The target is an excisionase from Bdellovibrionota, possibly shown here as one domain of a longer protein. Excisionases are typically small DNA-binding proteins that help mobile genetic elements leave a chromosome.

Target sequence: MIETTTERILLNSKELAIKLGVPVNTVYYWVSKNEIPYIKAGKHNRFDYEEVMAYFKQKTQKREFK

The binder is an antibody Fv, a heavy-chain and a light-chain variable domain, with residues numbered sequentially along each chain rather than by an antibody scheme.

Starting design: VH: QVQLQESGPGLVKPSETLSLTCTVSGGSIDDPLLFWGWIRQPPGKGLEWIGSILRSGITWYNPSLKSRVTISVDTSKNQFSLKMNSMTAADTAVYYCARLALAFDDDPNKPPLQYFDYWGQGTLVTVSS VL: QSALTQPPSVSGAPGQRVAISCTGSSADIGGSSPVHWYQQLPRTAPKLLIYGNSKRPSGVPDRFSGSQSGTSASLVITGLQPEDEADYFCQSLESSLAALVFGTGTKVTVL

Here is the predicted structure of the unmutated complex.
Amino acid sequence: MIETTTERILLNSKELAIKLGVPVNTVYYWVSKNEIPYIKAGKHNRFDYEEVMAYFKQKTQKREFK
Amino acid sequence: QVQLQESGPGLVKPSETLSLTCTVSGGSIDDPLLFWGWIRQPPGKGLEWIGSILRSGITWYNPSLKSRVTISVDTSKNQFSLKMNSMTAADTAVYYCARLALAFDDDPNKPPLQYFDYWGQGTLVTVSS
Amino acid sequence: QSALTQPPSVSGAPGQRVAISCTGSSADIGGSSPVHWYQQLPRTAPKLLIYGNSKRPSGVPDRFSGSQSGTSASLVITGLQPEDEADYFCQSLESSLAALVFGTGTKVTVL
């Protein structure tokens, strides 16, 4: 099922780190390893919070089957 | 299944450095969404989070302890370690290593979850002259 | 720095209901940071009991339940059993410092 939202939140790395409850260097690390979805906007990265949540949820569900 | 085991000396002299290692088995420490943490509990008292580390070496410390704590990771040995400088009698405690999971609710409007899902058995560290 | 506040002890007879409060502030529980609960049996390591305010891991009986409202969370044990005699700790995230905080702990005594 595809869920359509009427509102999109684009965050910078610091804003995302606050919402996830992690140090911002963790977000920088995930980006550097291509381990988090991001949008490259020139020198800066932007994050769709719902896309990040869905990506991490999928990754953590796969861990349960190991 | 994932198991964690603390190792290190049980007796430390005042002003010296505590050094503990946690060995992880039954699972890999090399995961981008797991943090590896140290928690302590003085005898008969509550739990205090010391800090956590990601597989990359990025650390996350309790601000009250940050000045004397170093946590490190060795993914090739599937281990992470704690060093705590300038030990005093107040640092006598059982020290636990634990896995800190980052998890997500089915409801996307709910915030992510951070909780300790696997714990080591704990090791008593006594600070005595 | 700040711990979440719990009553030092609660007690009940077998079969009774006990509740343990966990009180924080707008910086943690009141800021929608989820609450997790750990059971620590005598002389053992803590074990995850409840996560995400109200979810039970596999193997935890349904007589354990959790809830959150405002700046407080609650753990309820119904049908109290002798093996429930343990220390119980809540835990949340203090978002301004990205710091994990535990509650002060509650000893449950089964009479």

The site on the target combines helical residues, among them Tyr29, Trp30, Met53, Phe56 and Lys57, with loop residues such as Gly21, Pro23, Glu35, Arg63 and Phe65. It is therefore largely greasy and aromatic, with basic side chains around it and an acidic one at Glu35. In the starting design the heavy chain does most of the work. Leu33 of CDR-H1 packs against target Trp30, Phe56 and Thr60, Arg55 of CDR-H2 forms a salt bridge with target Glu35, and Phe104 of CDR-H3 lies against target Met53, Phe56 and Lys57. The light chain adds little beyond Leu93, which touches target Gly21. Both the structures and the verdicts on binding below are computed, not measured, and whether any of these designs binds is unknown.

Trial 1 makes the heavy-chain substitution L102R in CDR-H3, and it is predicted to weaken binding greatly. Leu102 packs against target Trp30 in the starting design. With Arg102 the model settles on no reliable placement, so there are no new contacts to read. A likely reason is that a charged side chain is a poor replacement for a greasy one against an aromatic ring. The starting design stays as the best design so far.

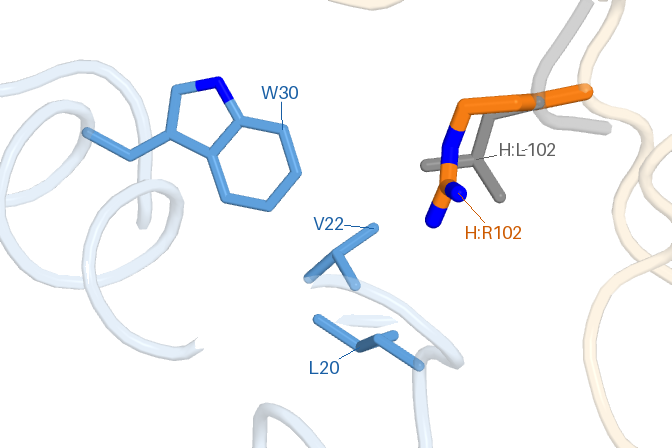
Heavy-chain L102R, with the old side chain in gray, the new one in orange and target residues Leu20, Val22 and Trp30 in blue. Each close-up shows one of several predicted models, with close polar atoms joined by dashes; the text counts only contacts that most of the models share.

Trial 2 turns to CDR-H1 with the heavy-chain substitution L33E, and again binding is predicted to weaken greatly. Leu33 sits against target Trp30, Phe56 and Thr60, and the modelled position of Glu33 is too uncertain to interpret. The loss probably reflects a negative charge put where the surroundings are mostly apolar. The best design so far is unchanged.

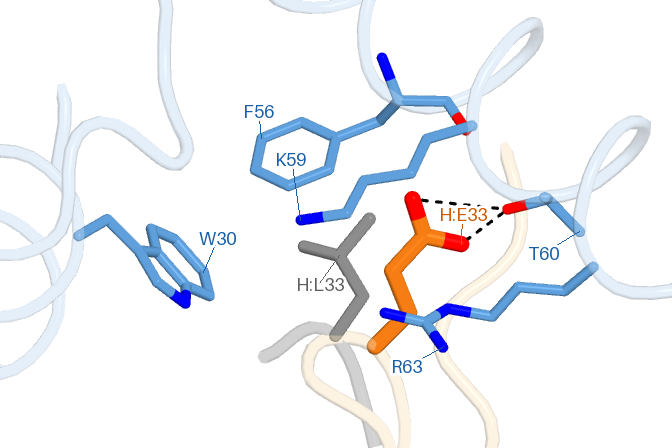
Heavy-chain L33E, shown with target residues Trp30, Phe56, Lys59, Thr60 and Arg63.

Trial 3 pairs heavy-chain L102D with light-chain L93A, in CDR-H3 and CDR-L3. Together they are predicted to weaken binding greatly, and the pair is dropped. Leu102 loses its packing on target Trp30 and Leu93 its contact with target Gly21, but neither new residue is placed reliably. The acidic Asp102 may be at fault, much as a basic residue may be there, though the pair cannot show how much the smaller Ala93 contributes.

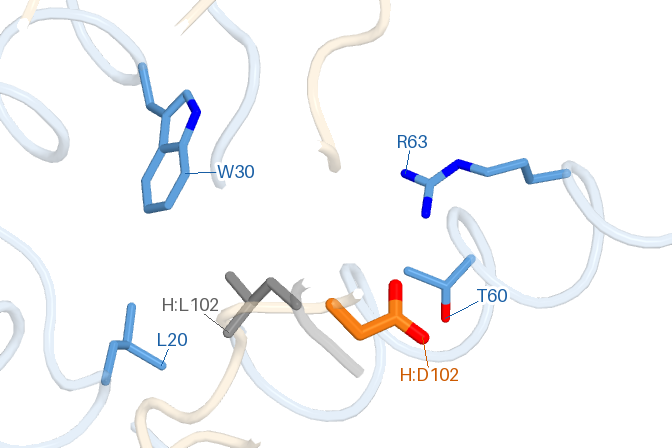
Heavy-chain L102D laid onto the earlier design's pose, near target residues Leu20, Trp30, Thr60 and Arg63.

Trial 4 tests the heavy-chain substitution P112A in CDR-H3, which is predicted to leave binding about the same. Pro112 packs on target Leu20, and so does Ala112, whose backbone also hydrogen-bonds to the backbone of target Lys19. Nearby, heavy-chain Leu102 shifts its packing from target Trp30 to Phe56. Keeping a small apolar residue against Leu20 may be why little changes. The substitution is not carried forward.

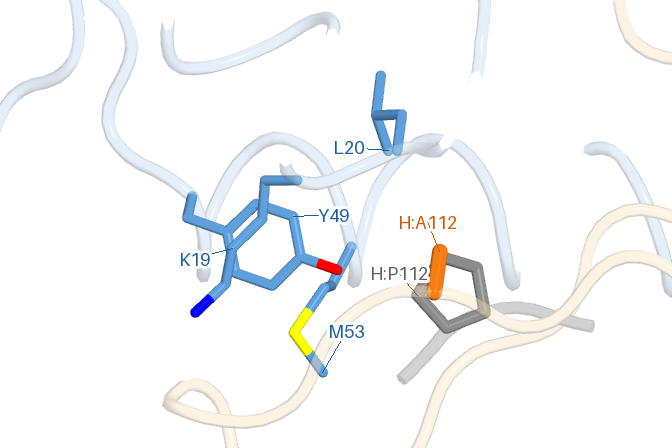
Heavy-chain P112A, beside target residues Lys19, Leu20, Tyr49 and Met53.

Trial 5 makes the light-chain substitution S32T in CDR-L1, with no real change in predicted binding. Neither Ser32 nor Thr32 keeps a steady contact with the target, so a neutral result is unsurprising. The best design so far remains the starting one.

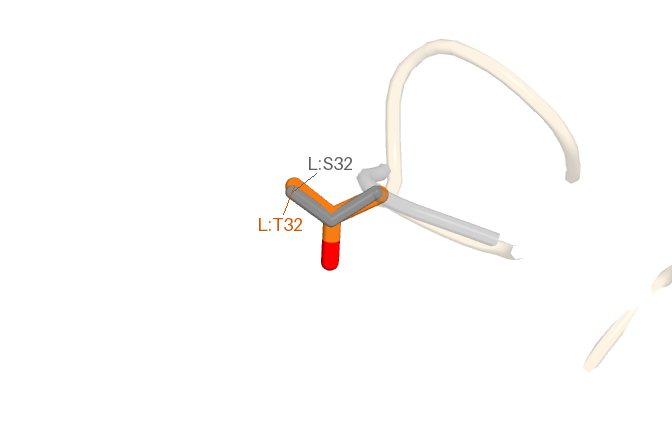
Light-chain S32T, where no target residue is close enough to be drawn.

Trial 6 brings the heavy-chain substitution W60R in CDR-H2, and it is predicted to strengthen binding. Trp60 packs on target Pro23, and Arg60 does the same, so the listed contacts do not explain the gain. W60R is carried forward.

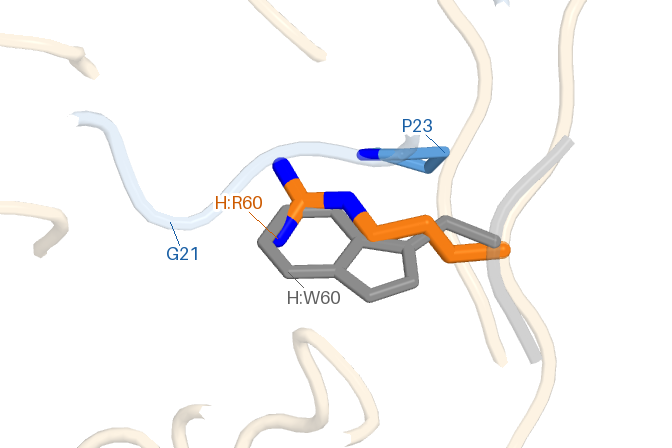
Heavy-chain W60R, near target residues Gly21 and Pro23.

Trial 7 joins two heavy-chain substitutions, P32S + F104V, in CDR-H1 and CDR-H3. The pair is predicted to strengthen binding and becomes part of the best design so far. Ser32 keeps the backbone hydrogen bond to target Trp30 and exchanges packing on target Glu35 for a hydrogen bond to it. Val104 still packs on target Met53 and Phe56, now touching Lys57 instead of Leu20. The salt bridge from heavy-chain Asp106 to target Lys57 disappears, yet the prediction improves, which suggests that this bridge is not essential. Which substitution deserves the credit is unresolved.

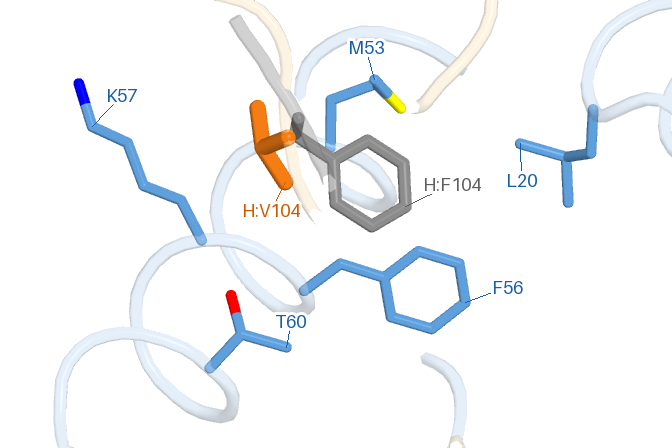
Heavy-chain F104V, with target residues Leu20, Met53, Phe56, Lys57 and Thr60.

Trial 8 returns to the same CDR-H3 position with the heavy-chain substitution V104S, and binding is predicted to weaken. Ser104 still lies against target Phe56 and Lys57 but gives up Met53, and the backbone hydrogen bond from heavy-chain Leu33 to target Arg63 is also lost. The likely reason is that a small polar side chain fills a greasy contact less well than Val. Val104 stays.

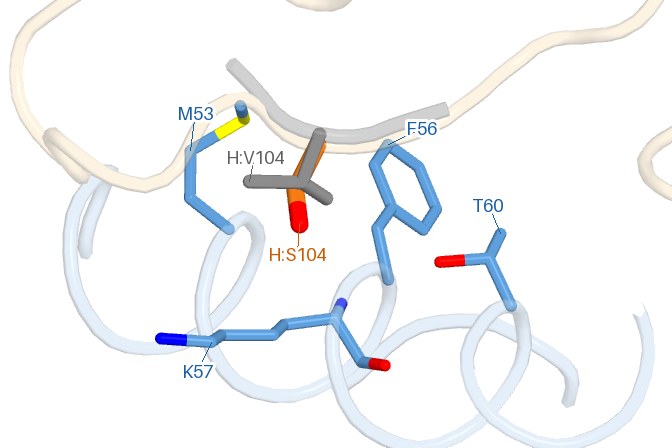
Heavy-chain V104S, against target residues Met53, Phe56, Lys57 and Thr60.

Trial 9 combines the heavy-chain substitutions S32F + Y115T, in CDR-H1 and CDR-H3, and is predicted to strengthen binding. Phe32 keeps the backbone hydrogen bond to target Trp30, gives up the hydrogen bond to Glu35, and packs broadly on Trp30, Glu35, Tyr55 and Lys59. Thr115, by contrast, makes only slight contact with target Phe65, where Tyr115 packed. Elsewhere, light-chain Ser58 gains a backbone-to-backbone hydrogen bond with Phe65. The added aromatic surface at position 32 plausibly helps, but the pair does not isolate it. Both substitutions are carried forward.

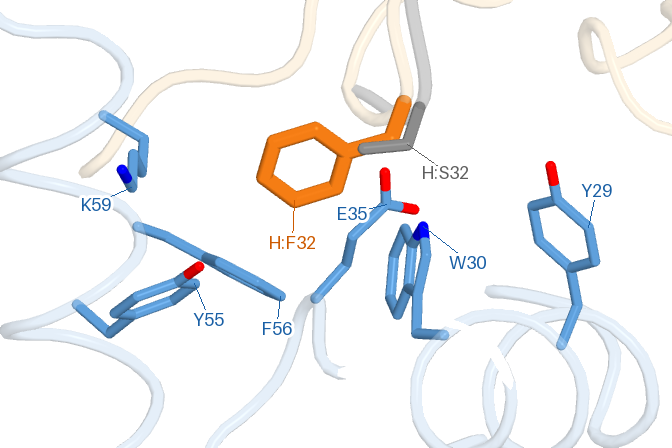
Heavy-chain S32F, surrounded by target residues Tyr29, Trp30, Glu35, Tyr55, Phe56 and Lys59.

Trial 10 changes that CDR-H1 position alone, with the heavy-chain substitution F32R, and binding is predicted to weaken. Arg32 keeps the backbone hydrogen bond to target Trp30 and the packing on Glu35, but the contacts with the Trp30 side chain, Tyr55 and Lys59 go. Lost aromatic packing is the probable cause, and being near an acidic residue does not make up for it. Phe32 is kept.

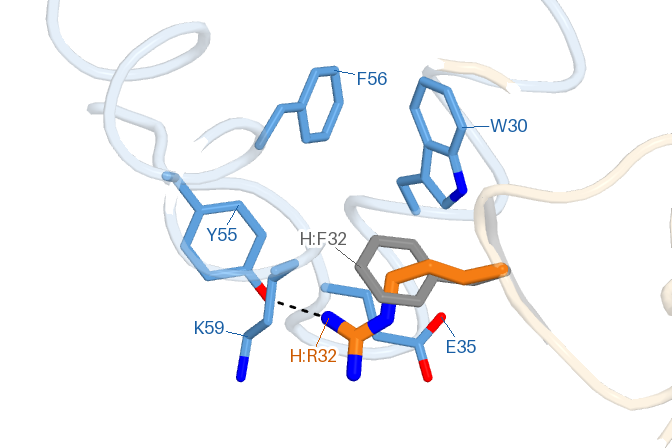
Heavy-chain F32R, with target residues Trp30, Glu35, Tyr55, Phe56 and Lys59.

Trial 11 pairs the heavy-chain substitutions F35L + P112V, from CDR-H1 and CDR-H3, and the pair is predicted to weaken binding greatly. Phe35 only grazes target Val22, Thr26 and Trp30, whereas Pro112 packs on Leu20 and Met53. Neither replacement is placed reliably, so the contacts give no explanation and the blame cannot be divided. The best design so far stands.

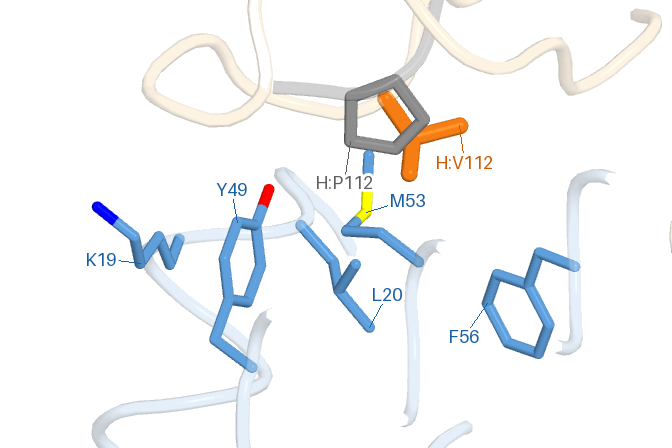
Heavy-chain P112V, near target residues Lys19, Leu20, Tyr49, Met53 and Phe56.

Trial 12 puts R99K + P112N into CDR-H3 of the heavy chain, and a large loss of binding is predicted. Arg99 sits near target Arg63, a like-charged neighbor, while Lys99 has no steady contact. Asn112 gains a side-chain hydrogen bond to the backbone of target Leu20 but loses Met53. Backbone hydrogen bonds from heavy-chain Leu102 to Arg63 and from light-chain Ser58 to Phe65 vanish too. Swapping apolar Pro112 for a polar residue may contribute, though R99K confounds the test. Neither substitution is kept.

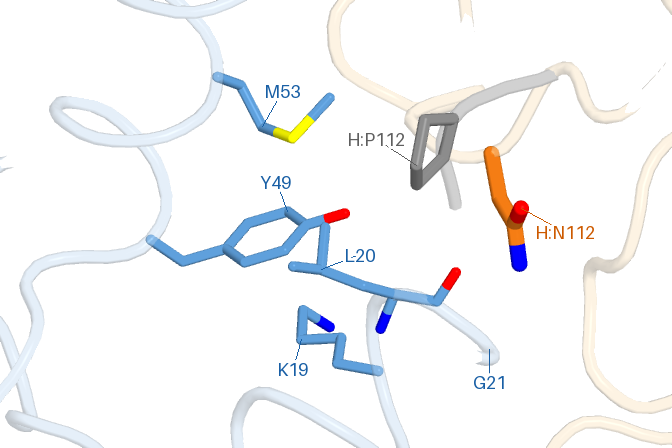
Heavy-chain P112N, beside target residues Lys19, Leu20, Gly21, Tyr49 and Met53.

Trial 13 alters the light chain with P57L + L93F, in CDR-L2 and CDR-L3, and is predicted to weaken binding. Leu57 touches target Phe65 only lightly where Pro57 packed on it, and light-chain Leu48 and Ser58 lose their contacts with Phe65 as well. Phe93 still packs on target Gly21. The weakened grip on Phe65 is a plausible cause, but the two substitutions are not separated. The original light chain is retained.

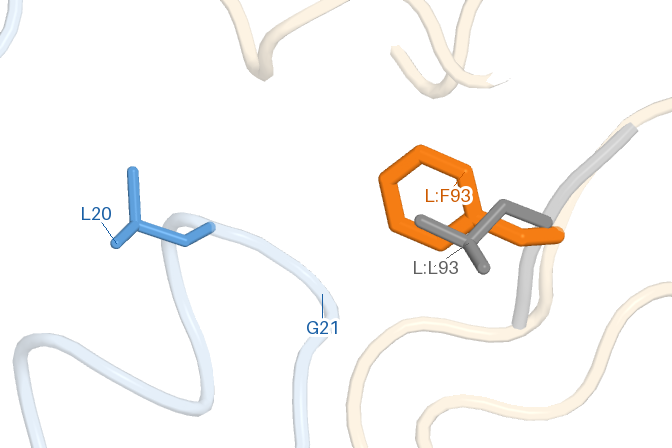
Light-chain L93F, near target residues Leu20 and Gly21.

Trial 14 revisits CDR-H3 with the heavy-chain substitution L102T, for which weaker binding is predicted. Thr102 keeps the backbone hydrogen bond to target Arg63 but no longer packs on Phe56. Since that hydrogen bond survives, the smaller, more polar side chain is the likelier problem. Leu102 remains.

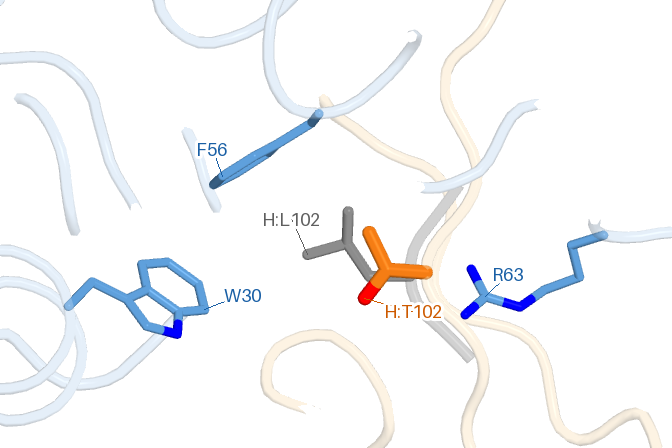
Heavy-chain L102T, with target residues Trp30, Phe56 and Arg63.

Trial 15 couples the heavy-chain substitutions I58G + A101L, in CDR-H2 and CDR-H3, and binding is predicted to weaken. Ile58 packs on target Asn25 and Tyr29, while Gly58 merely grazes Thr26. Leu101 keeps Arg63 and adds Phe65, but the Leu102 backbone hydrogen bond to Arg63 is lost. Removing the side chain at position 58 may matter most, although the pair cannot prove it. Neither is carried forward.

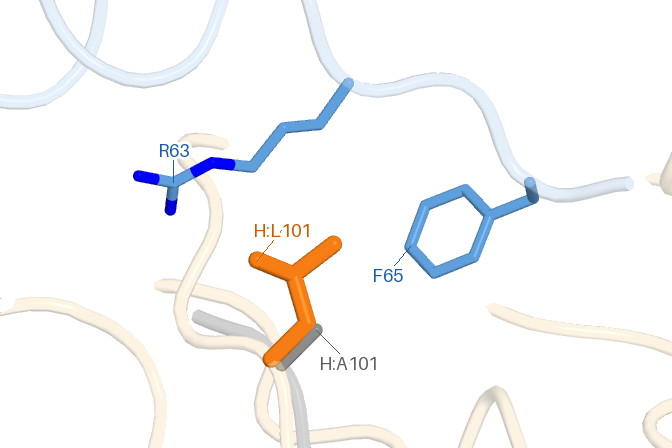
Heavy-chain A101L, near target residues Arg63 and Phe65.

Trial 16 makes the heavy-chain substitution P111G in CDR-H3, and predicted binding stays about level. Pro111 has only slight contact with target Lys19, Tyr49 and Met53, and Gly111 keeps a light touch on the latter two. The salt bridge between heavy-chain Asp106 and target Lys57 returns, while the backbone hydrogen bond from heavy-chain Lys110 to Tyr49 goes. These changes may offset each other. Pro111 stays.

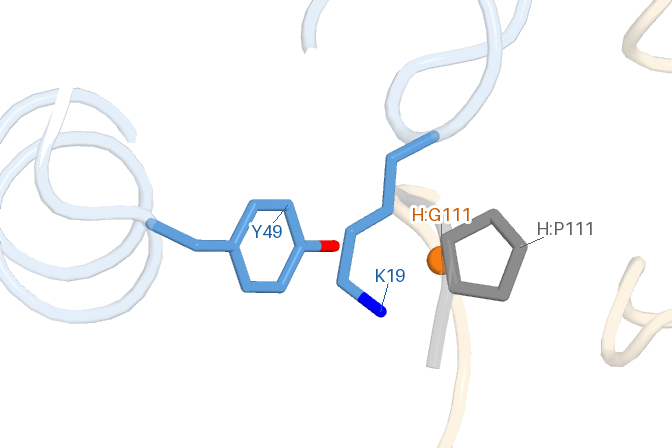
Heavy-chain P111G, beside target residues Lys19 and Tyr49.

Trial 17 introduces the heavy-chain substitution L54F in CDR-H2, and it is predicted to strengthen binding. Leu54 packs on target Tyr29 alone, whereas Phe54 reaches Thr26, Tyr29 and Trp30. Heavy-chain Arg55 loses its hydrogen bond to Tyr29, and Ile58 moves its packing from Tyr29 to Pro23. The larger aromatic side chain probably repays these losses by covering more of the target's aromatic surface. L54F is carried forward.

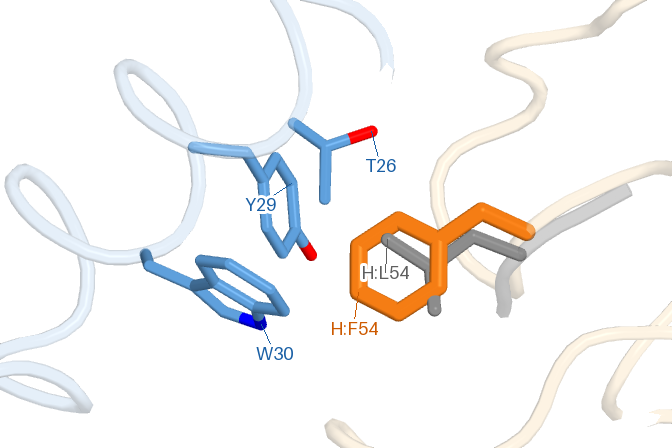
Heavy-chain L54F, against target residues Thr26, Tyr29 and Trp30.

The best design overall is the one that trial 17 produces. It differs from the start by heavy-chain P32F + L54F + W60R + F104V + Y115T, and its binding is predicted to be far stronger.

Best design overall: VH: QVQLQESGPGLVKPSETLSLTCTVSGGSIDDFLLFWGWIRQPPGKGLEWIGSIFRSGITRYNPSLKSRVTISVDTSKNQFSLKMNSMTAADTAVYYCARLALAVDDDPNKPPLQTFDYWGQGTLVTVSS VL: QSALTQPPSVSGAPGQRVAISCTGSSADIGGSSPVHWYQQLPRTAPKLLIYGNSKRPSGVPDRFSGSQSGTSASLVITGLQPEDEADYFCQSLESSLAALVFGTGTKVTVL

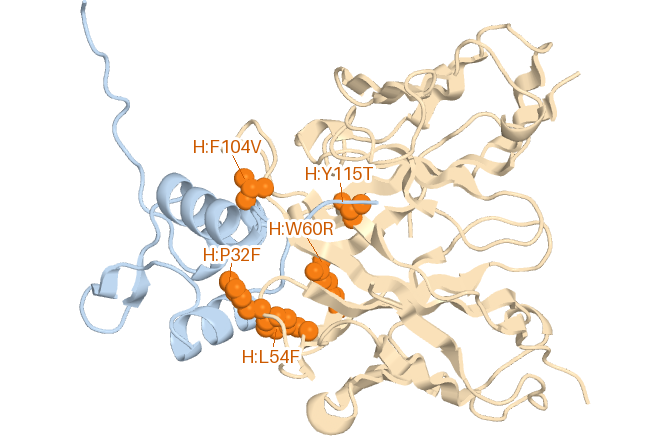
The whole complex, with the target in pale blue, the binder in pale orange and the side chains that differ from the start as orange spheres.

Taken together, the predictions favor a heavy chain that covers the target's greasy, aromatic center with apolar side chains. Position 33 favors Leu over Glu, and position 102 favors Leu, since Arg and Thr are each predicted to be worse alone and Asp fares badly in a pair. Position 104 favors Val over Ser; whether Val also improves on Phe is less certain, because that change came with another. Aromatic residues suit positions 32 and 54: Phe32 is favored over Arg32, and Phe54 over Leu54.

At the edge near target Pro23, Arg is favored over Trp at position 60, for reasons the contacts leave open. Position 112, against target Leu20, tolerates Ala in place of Pro, while Val and Asn appear only in pairs that do badly. The salt bridge from heavy-chain Arg55 to target Glu35 is present in both the first and the best design, but no trial tests it directly. On the light chain, contact with target Phe65 seems worth preserving, again on the evidence of a pair.

What the predictions advise against most clearly is placing charged or small polar side chains where Leu33, Leu102 and Val104 meet the target's apolar surface. They also caution against counting polar contacts alone, since the Asp106 salt bridge to target Lys57 can come or go without deciding the outcome.